# Minibinder swaps against an Enterococcus faecium immunoglobulin-like domain

The target is an immunoglobulin-like domain-containing protein from Enterococcus faecium; the sequence used may be one domain of it. Everything below, structures and binding outcomes alike, was computed, and nothing was measured in a laboratory.

Target sequence: AGIAADGTVGPKTSATVQKNPVLELTTTIDKFTEGDVYAKGTAGKDATKVAIFVNGVQRRVAAVSNGKYSIYVNDLGLKAGDKFEIAGIAADGTIGAKISKKV

Starting binder, a 91-residue helical minibinder: MSLKEFVKKQLKMIKKMIELFKDYKKIVAKFEKIENSKKKSPMAMYKAAKTESPKMIDIVQEKGDEKMIKKLHGAMMGLMAMMKLIKENEQ

This is the structural model for those sequences.
């Protein structure tokens, strides 16, 4: 089995990061195209929020509702070829693995 | 619609945006300073709204107020449209 236990994921599939205690914070990122107003996807059951990172900088935090998130990105200047990352955030503030998406 | 009427509608939208922000004292204070100034102008309000709206989106997104996010997005799009028209009508 491949070892990506630190949550680093290149082209997007799922990555599993195991923790003690076990928190389900893994996110997915739906197809995203330059000009989209929102980045959307799912978040694990223990994520109450997600964060979006651009160039390693946390830019915004959005609440998770019913295991889904929709984070406004229209003001972030994401252009074709850029990369952003999304990580789930637990109620206690624990940040899960970053999942990458290329625009 | 004339340019004058469009600008008037966009200023009304900005005022609604200020009301949506009223619980966020730092942001509101900036708009209130402009509104109380003798130098109030559509461009000054537009520039303040353009600068402050992303900060408001940050707050509201973390709270999960989806209805507010839609209103803020609409206001930002209206502000961008107003700027475009003003630039197109410059001498």
């Amino acid at each position: 089995a491949g070892i990506a236990a630190d949550g680093t994921v290149g082209p997007k599939t799922s990555a599993t990061v195991q923790k003690n205690p076990v928190l389900e914070l893994t996110t997915t990122i739906d197809k995203f195209t330059e000009g989209d107003v929102y980045a959307k996807g799912t978040a694990g059951k223990d994520a109450t929020k997600v964060a979006i990172f651009v160039n390693g900088v946390q830019r915004r935090v959005a609440a998770v509702s019913n295991g889904k998130y929709s984070i406004y990105v229209n003001d972030l200047g994401l252009k074709a070829g850029d990369k952003f990352e999304i990580a789930g955030i637990a109620a206690d503030g624990t940040i899960g693995a970053k999942i990458s998406k290329k625009v | 619609m004339s340019l004058k009427e469009f600008v008037k509608k966009q200023l009304k939208m900005i005022k609604k945006m200020i009301e949506l922000f009223k619980d966020y004292k730092k942001i509101v204070a900036k708009f209130e300073k402009i509104e109380n100034s003798k130098k109030k102008s559509p461009m000054a309000m537009y520039k303040a709204a353009k600068t402050e709206s992303p900060k408001m989106i940050d707050i509201v997104q973390e709270k999960g107020d989806e209805k507010m996010i839609k209103k803020l997005h609409g206001a930002m799009m209206g502000l961008m449209a107003m700027m475009k028209l003003i630039k197109e009508n410059e001498q």

## The site and the starting interface

The target's site was mostly strand: Y38, K49, R59 to A63 and S70 to Y72, with V37, N74 and D75 in loops beside it. It offered greasy and aromatic surface, exposed strand backbone, and charges at K49, R60 and D75.

The binder met it with helices 3 and 4. On helix 3, P54 packed on D75, I57 lay against R60 and Y72, and D58 formed a salt bridge with R60. Q61 packed on R60, A62, I71 and Y72; its side chain hydrogen-bonded to the backbone of S70 and Y72, and its backbone to that of A63. E62 packed on K49 and V61, with a salt bridge to K49 and a backbone-backbone hydrogen bond to V61. On helix 4, I69 packed on Y38 and Y72, while H73 packed on V37 and Y72 and hydrogen-bonded to Y72.

## Q10H, E52L and H73D

Consider Q10H, E52L and H73D together. Relative to the running best, here the starting design, the predicted affinity of this candidate was lowered, so none was kept. Binder positions 10 and 52 had no steady target contact before or after. H73 lost its packing and its hydrogen bond to Y72, and D73 only grazed V37, Y38 and Y72. Probably the smaller, acidic side chain could not replace the histidine ring there.

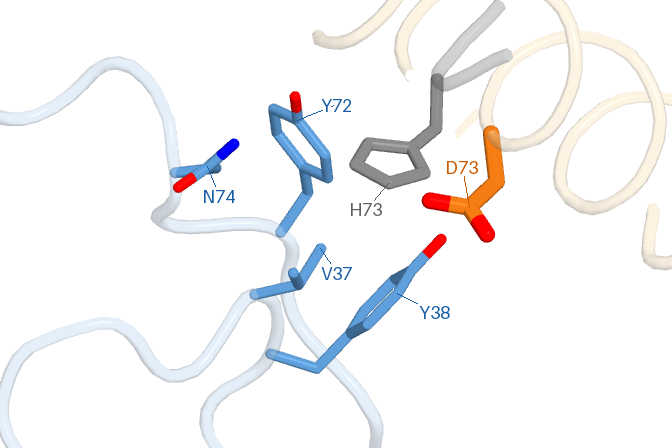
Close-up of H73D with target residues V37, Y38, Y72 and N74; the old side chain is gray, the new one orange and the target blue. Only one of the repeated predictions is pictured each time, with dashes for its possible hydrogen bonds; the text follows the consensus of the predictions, so the two can differ.

## I57L, I69V and M77E

Predicted affinity following I57L, I69V and M77E, with the running best as reference, decreased sharply, and the swaps were dropped. I57 and I69 had packed around Y72, and M77 had brushed N74. The model no longer placed the binder confidently, so any new contacts are unknown. L57 and V69 stayed greasy, and the contacts don't show which swap did the harm.

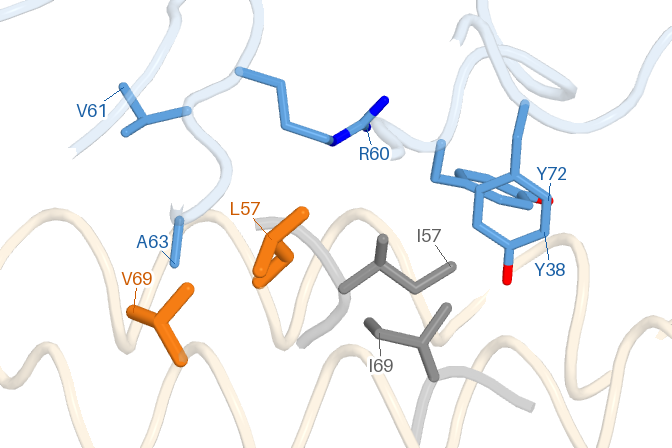
Close-up of I57L and I69V with target residues Y38, R60, V61, A63 and Y72.

## I57Y, D58Y and Q61A

On this prediction, I57Y, D58Y and Q61A together made binding much weaker, and the running best stood. No trustworthy pose came back. The swaps replaced the I57 packing, the D58 salt bridge to R60 and the Q61 side-chain hydrogen bonds. A likely reason is lost polarity: tyrosine lacks aspartate's negative charge, and alanine cannot make glutamine's side-chain hydrogen bonds. The shares of each swap can't be separated.

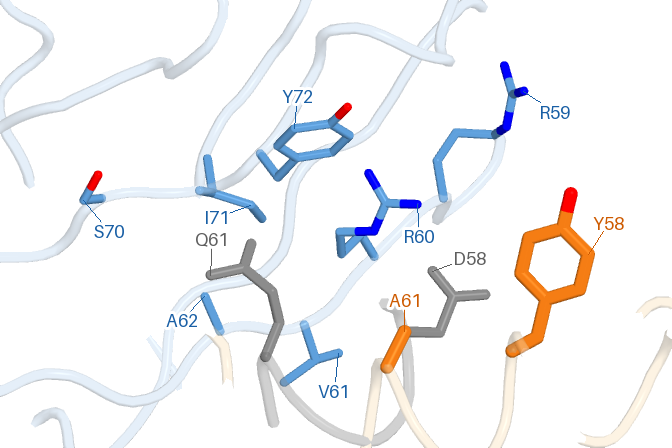
Close-up of Q61A and D58Y, laid onto the earlier design's pose, with target residues R59, R60, V61, A62, S70, I71 and Y72.

## I57Q, Q61S and E62F

Introducing I57Q, Q61S and E62F into the binder greatly lowered its predicted affinity for the target; all three were discarded. They touched three neighbouring contact positions on helix 3, and the binder's placement became uncertain. F62 has no charge to pair with K49, which may have contributed, as may the shorter reach of S61 compared with glutamine.

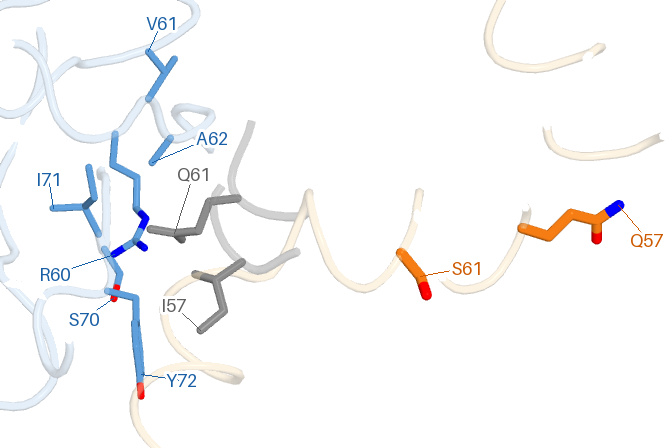
Close-up of Q61S and I57Q, laid onto the earlier design's pose, with target residues R60, V61, A62, S70, I71 and Y72.

## Q61A, E62P and M76I

What happened to predicted binding with Q61A, E62P and M76I was that it went down steeply, leaving the running best unchanged. The first two positions had held the strand through side chains and backbone; M76 had only light contact with Y72 and D75. The model could not settle on a pose. Proline has no backbone NH to offer and no charge for K49, so E62P was a plausible contributor alongside the loss of glutamine's polar group.

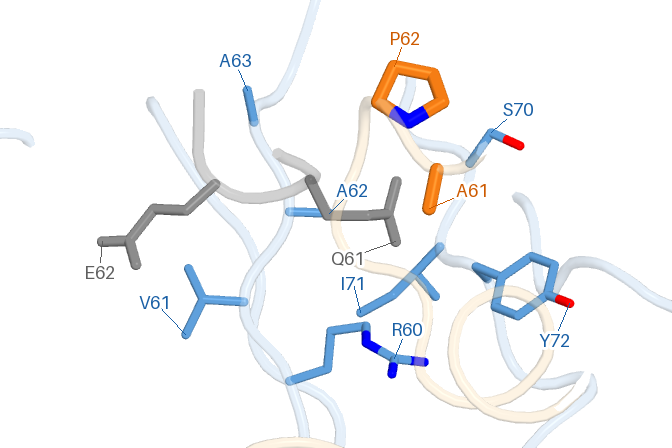
Close-up of Q61A and E62P, laid onto the earlier design's pose, with target residues R60, V61, A62, A63, S70, I71 and Y72.

## Q61T, E62P and H73Y

Consider Q61T, E62P and H73Y. Relative to the running best, predicted affinity was lowered by a wide margin, and the candidate was set aside. Again the pose was unreliable. T61 keeps a polar group but is shorter than glutamine, while P62 cannot supply the charge that had met K49. Y73 kept an aromatic ring, yet its own effect is hidden behind the other two.

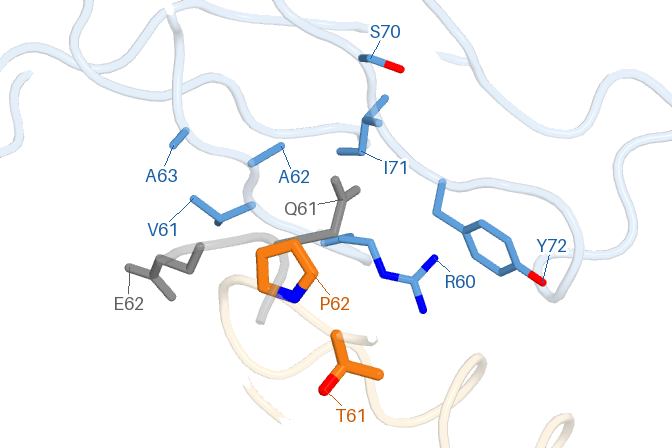
Close-up of Q61T and E62P, laid onto the earlier design's pose, with target residues R60, V61, A62, A63, S70, I71 and Y72.

## P54S, I69V and G74T

Predicted affinity following P54S, I69V and G74T, with the running best as reference, increased, and all three swaps were carried forward. P54 had packed on D75; S54 instead hydrogen-bonded to D75, and its backbone to R60. V69 still packed on Y38 and Y72, and position 74 had no steady target contact either way. The serine's new polar contacts may have helped, though the swaps were not tested apart.

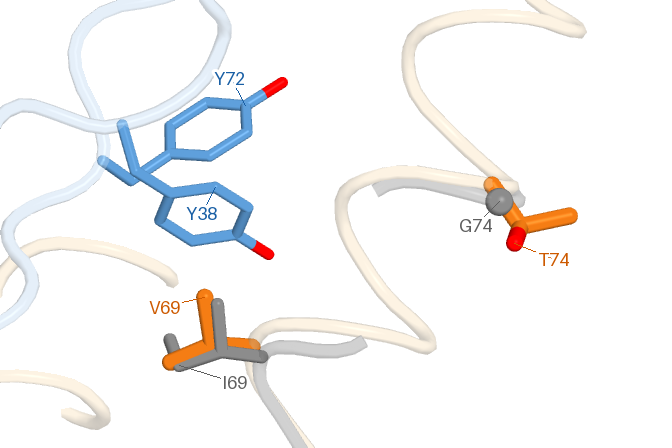
Close-up of I69V and G74T with target residues Y38 and Y72.

## Q61N, K63L and H73E

On this prediction, Q61N, K63L and H73E made binding far weaker, and the running best was retained. K63 had merely skimmed A63, whereas Q61 and H73 were established contacts. The pose was no longer dependable. N61 has the same polar group as glutamine on a shorter side chain, so reach may matter here, but H73E also removed an aromatic ring from beside Y72.

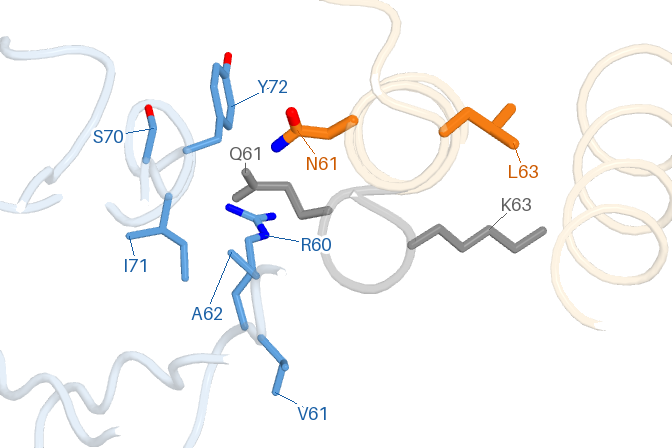
Close-up of Q61N and K63L, laid onto the earlier design's pose, with target residues R60, V61, A62, S70, I71 and Y72.

## I57E, K63N and H73Y

Introducing I57E, K63N and H73Y into the binder cut its predicted affinity for the target heavily, and none was adopted. I57 had packed on R60 and Y72, and H73 on V37 and Y72. With no confident placement, the replacements can't be read directly. E57 could in principle attract R60, but a charged side chain is a poor stand-in for a greasy one against Y72.

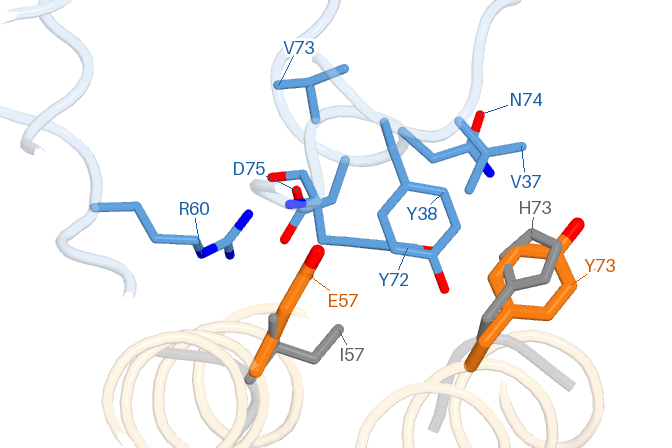
Close-up of H73Y and I57E, laid onto the earlier design's pose, with target residues V37, Y38, R60, Y72, V73, N74 and D75.

## I57R, E62F and G64V

What happened to predicted binding with I57R, E62F and G64V was that it went down by a large amount; the running best held. G64, in a loop, had just touched A63. The model lost confidence in the complex. Charge offers a likely explanation: R57 would bring a positive charge towards R60, and F62 would remove the negative one facing K49.

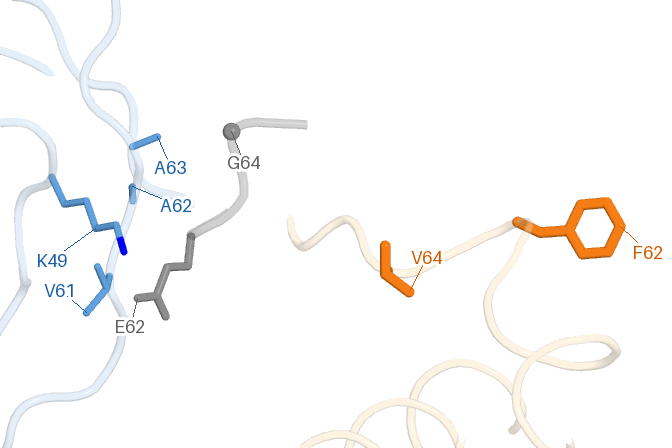
Close-up of E62F and G64V, laid onto the earlier design's pose, with target residues K49, V61, A62 and A63.

## Q61V, V69I and M76E

Consider Q61V, V69I and M76E. Relative to the running best, predicted affinity was lowered severely, so V69 and its companions stayed. The interface could not be placed reliably. V61 is greasy and cannot make the side-chain hydrogen bonds to S70 and Y72, a probable cost. M76E also put a negative charge near D75, so the return to I69 can't be judged alone.

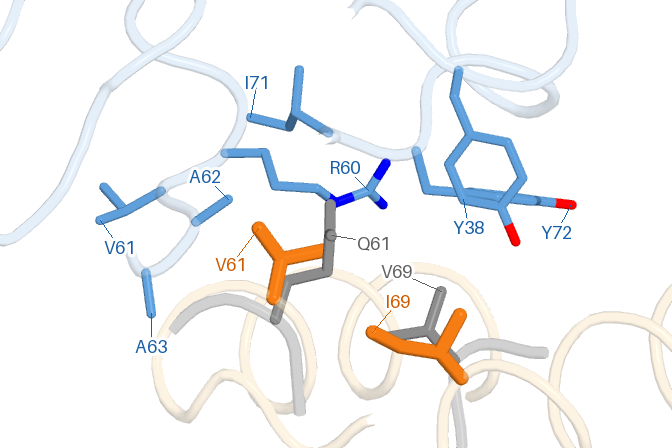
Close-up of Q61V and V69I, laid onto the earlier design's pose, with target residues Y38, R60, V61, A62, A63, I71 and Y72.

## I18L, L20P and N89E

Predicted affinity following I18L, L20P and N89E, with the running best as reference, increased, and the three swaps were kept. They sat in helix 1, a loop and helix 4, and none had a steady target contact before or after. The contacts therefore don't explain the gain.

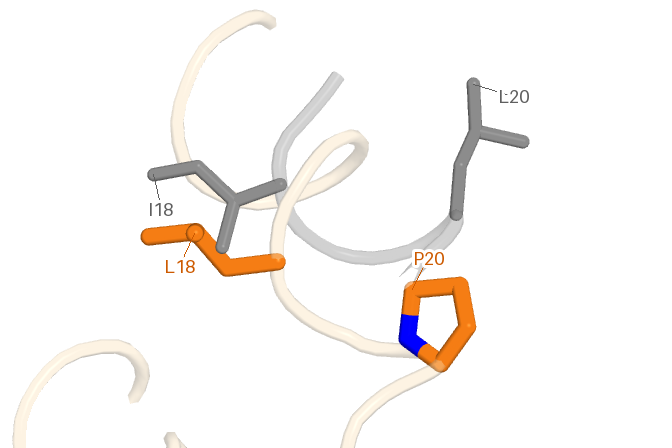
Close-up of I18L and L20P, with no target residue close enough to be drawn.

## Y24V, M68L and M77K

On this prediction, Y24V, M68L and M77K made binding stronger, and they joined the running best. Positions 24 and 68 had no steady target contact. M77 gave up a faint touch on N74, while unchanged H73 gained packing on that residue. That extra contact may have helped, but the source of the gain remains unresolved.

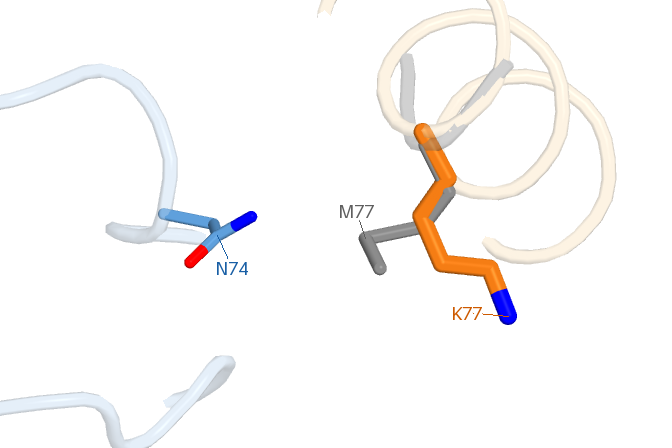
Close-up of M77K with target residue N74.

## K9R, S54P and V69G

Introducing K9R, S54P and V69G into the binder strongly lowered its predicted affinity for the target, and the running best was unchanged. K9 had no steady target contact. P54 cannot make the side-chain hydrogen bond that S54 made to D75, and G69 has no side chain to pack on Y38 and Y72. Either loss could have contributed; the pose was too uncertain to show more.

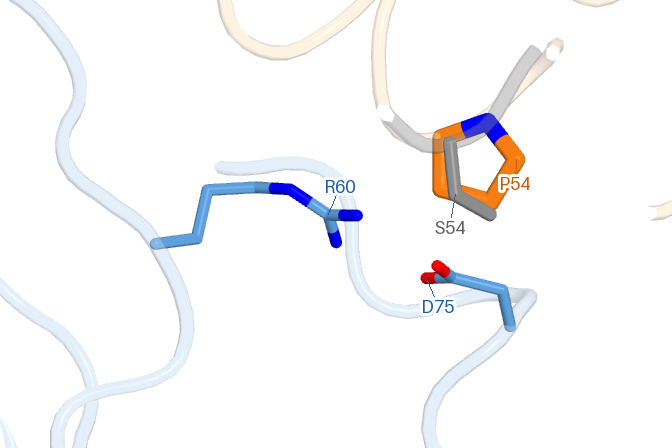
Close-up of S54P with target residues R60 and D75.

## V60F, K63E and V69G

What happened to predicted binding with V60F, K63E and V69G was that it went down markedly, and all three were rejected. This time the new contacts were visible. F60 had no steady target contact, as V60 had none, and E63 skimmed A63 much as K63 had. G69 lost the packing on Y72 and barely reached Y38, while M76 lost its packing on D75. The missing side chain at 69 is the clearest likely cause.

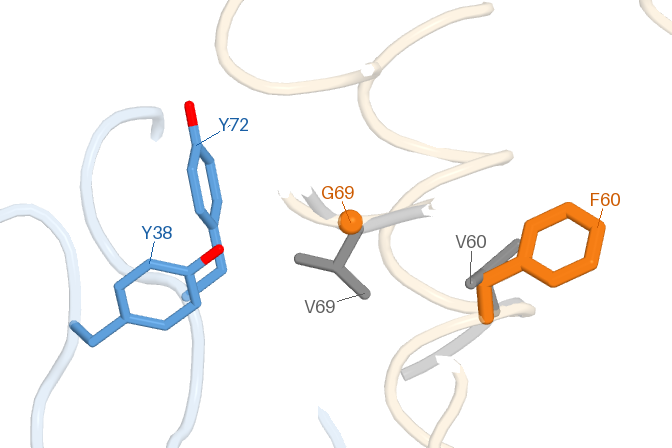
Close-up of V69G and V60F with target residues Y38 and Y72.

## E62P, G64A and H73F

Consider E62P, G64A and H73F. Relative to the running best, predicted affinity was lowered drastically, and the swaps were not kept. P62 still packed on K49 and V61 but lost the salt bridge and the backbone hydrogen bond. F73 still packed on V37 and Y72 but lost N74 and the hydrogen bond to Y72. V69 and M76 lost their packing too. Shape alone was probably not enough where polar bonds had been lost.

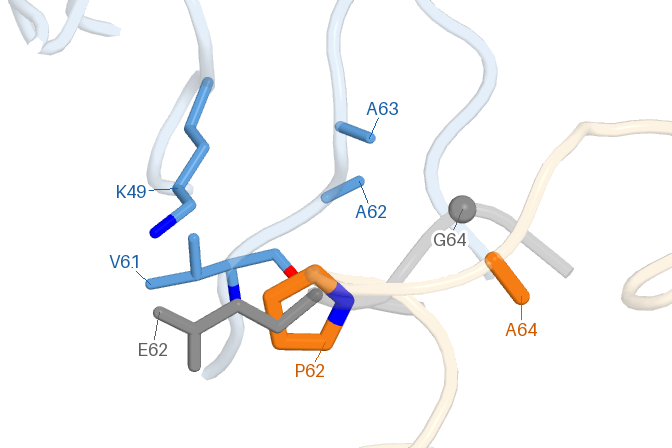
Close-up of E62P and G64A with target residues K49, V61, A62 and A63.

## The overall best

The best design carried P54S, I69V, G74T, I18L, L20P, N89E, Y24V, M68L and M77K. Its predicted binding was far stronger than the starting design's, and the model placed its interface with confidence.

Final binder: MSLKEFVKKQLKMIKKMLEPFKDVKKIVAKFEKIENSKKKSPMAMYKAAKTESSKMIDIVQEKGDEKLVKKLHTAMKGLMAMMKLIKEEEQ

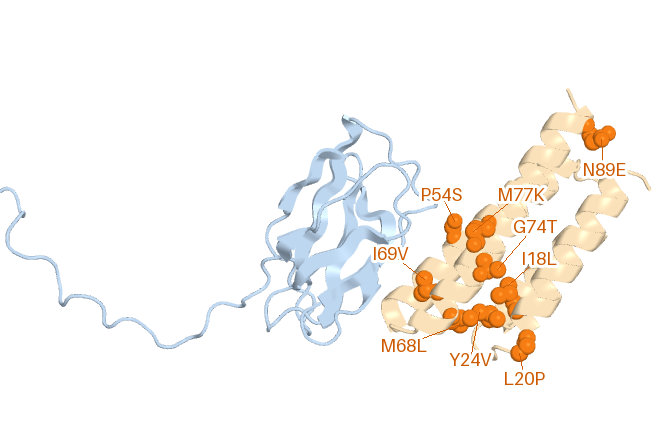
The whole final complex, with the target pale blue, the binder pale orange and the side chains that differ from the start shown as orange spheres.

## What this target wants from a binder

The predictions favor a polar, strand-gripping helix 3 backed by a greasy and aromatic patch on helix 4. Q61 looked central: A, S, T, N and V there all appeared in much weaker candidates, which suggests a need for both glutamine's length and its polar group. E62 suited K49 and V61, and neither F nor P appeared in a successful candidate. D58 suited R60, though only D58Y tested it.

At 57, isoleucine against R60 and Y72 was never bettered; L, Y, Q, E and R all came in failing combinations. At 69, the predictions favor a branched greasy side chain: valine was accepted in an improved candidate, while glycine featured in two large losses. At 73, histidine combined an aromatic ring with a hydrogen bond to Y72, and D, E, Y and F all accompanied losses. Serine at 54 is favored for its bond to D75.

The predictions advise against proline at 62, glycine at 69, and swaps that strip polar groups from 58, 61 or 62. Most swaps were tried in groups, so these are leanings rather than isolated effects. Some gains also came from positions without steady target contact, for reasons the interface does not reveal.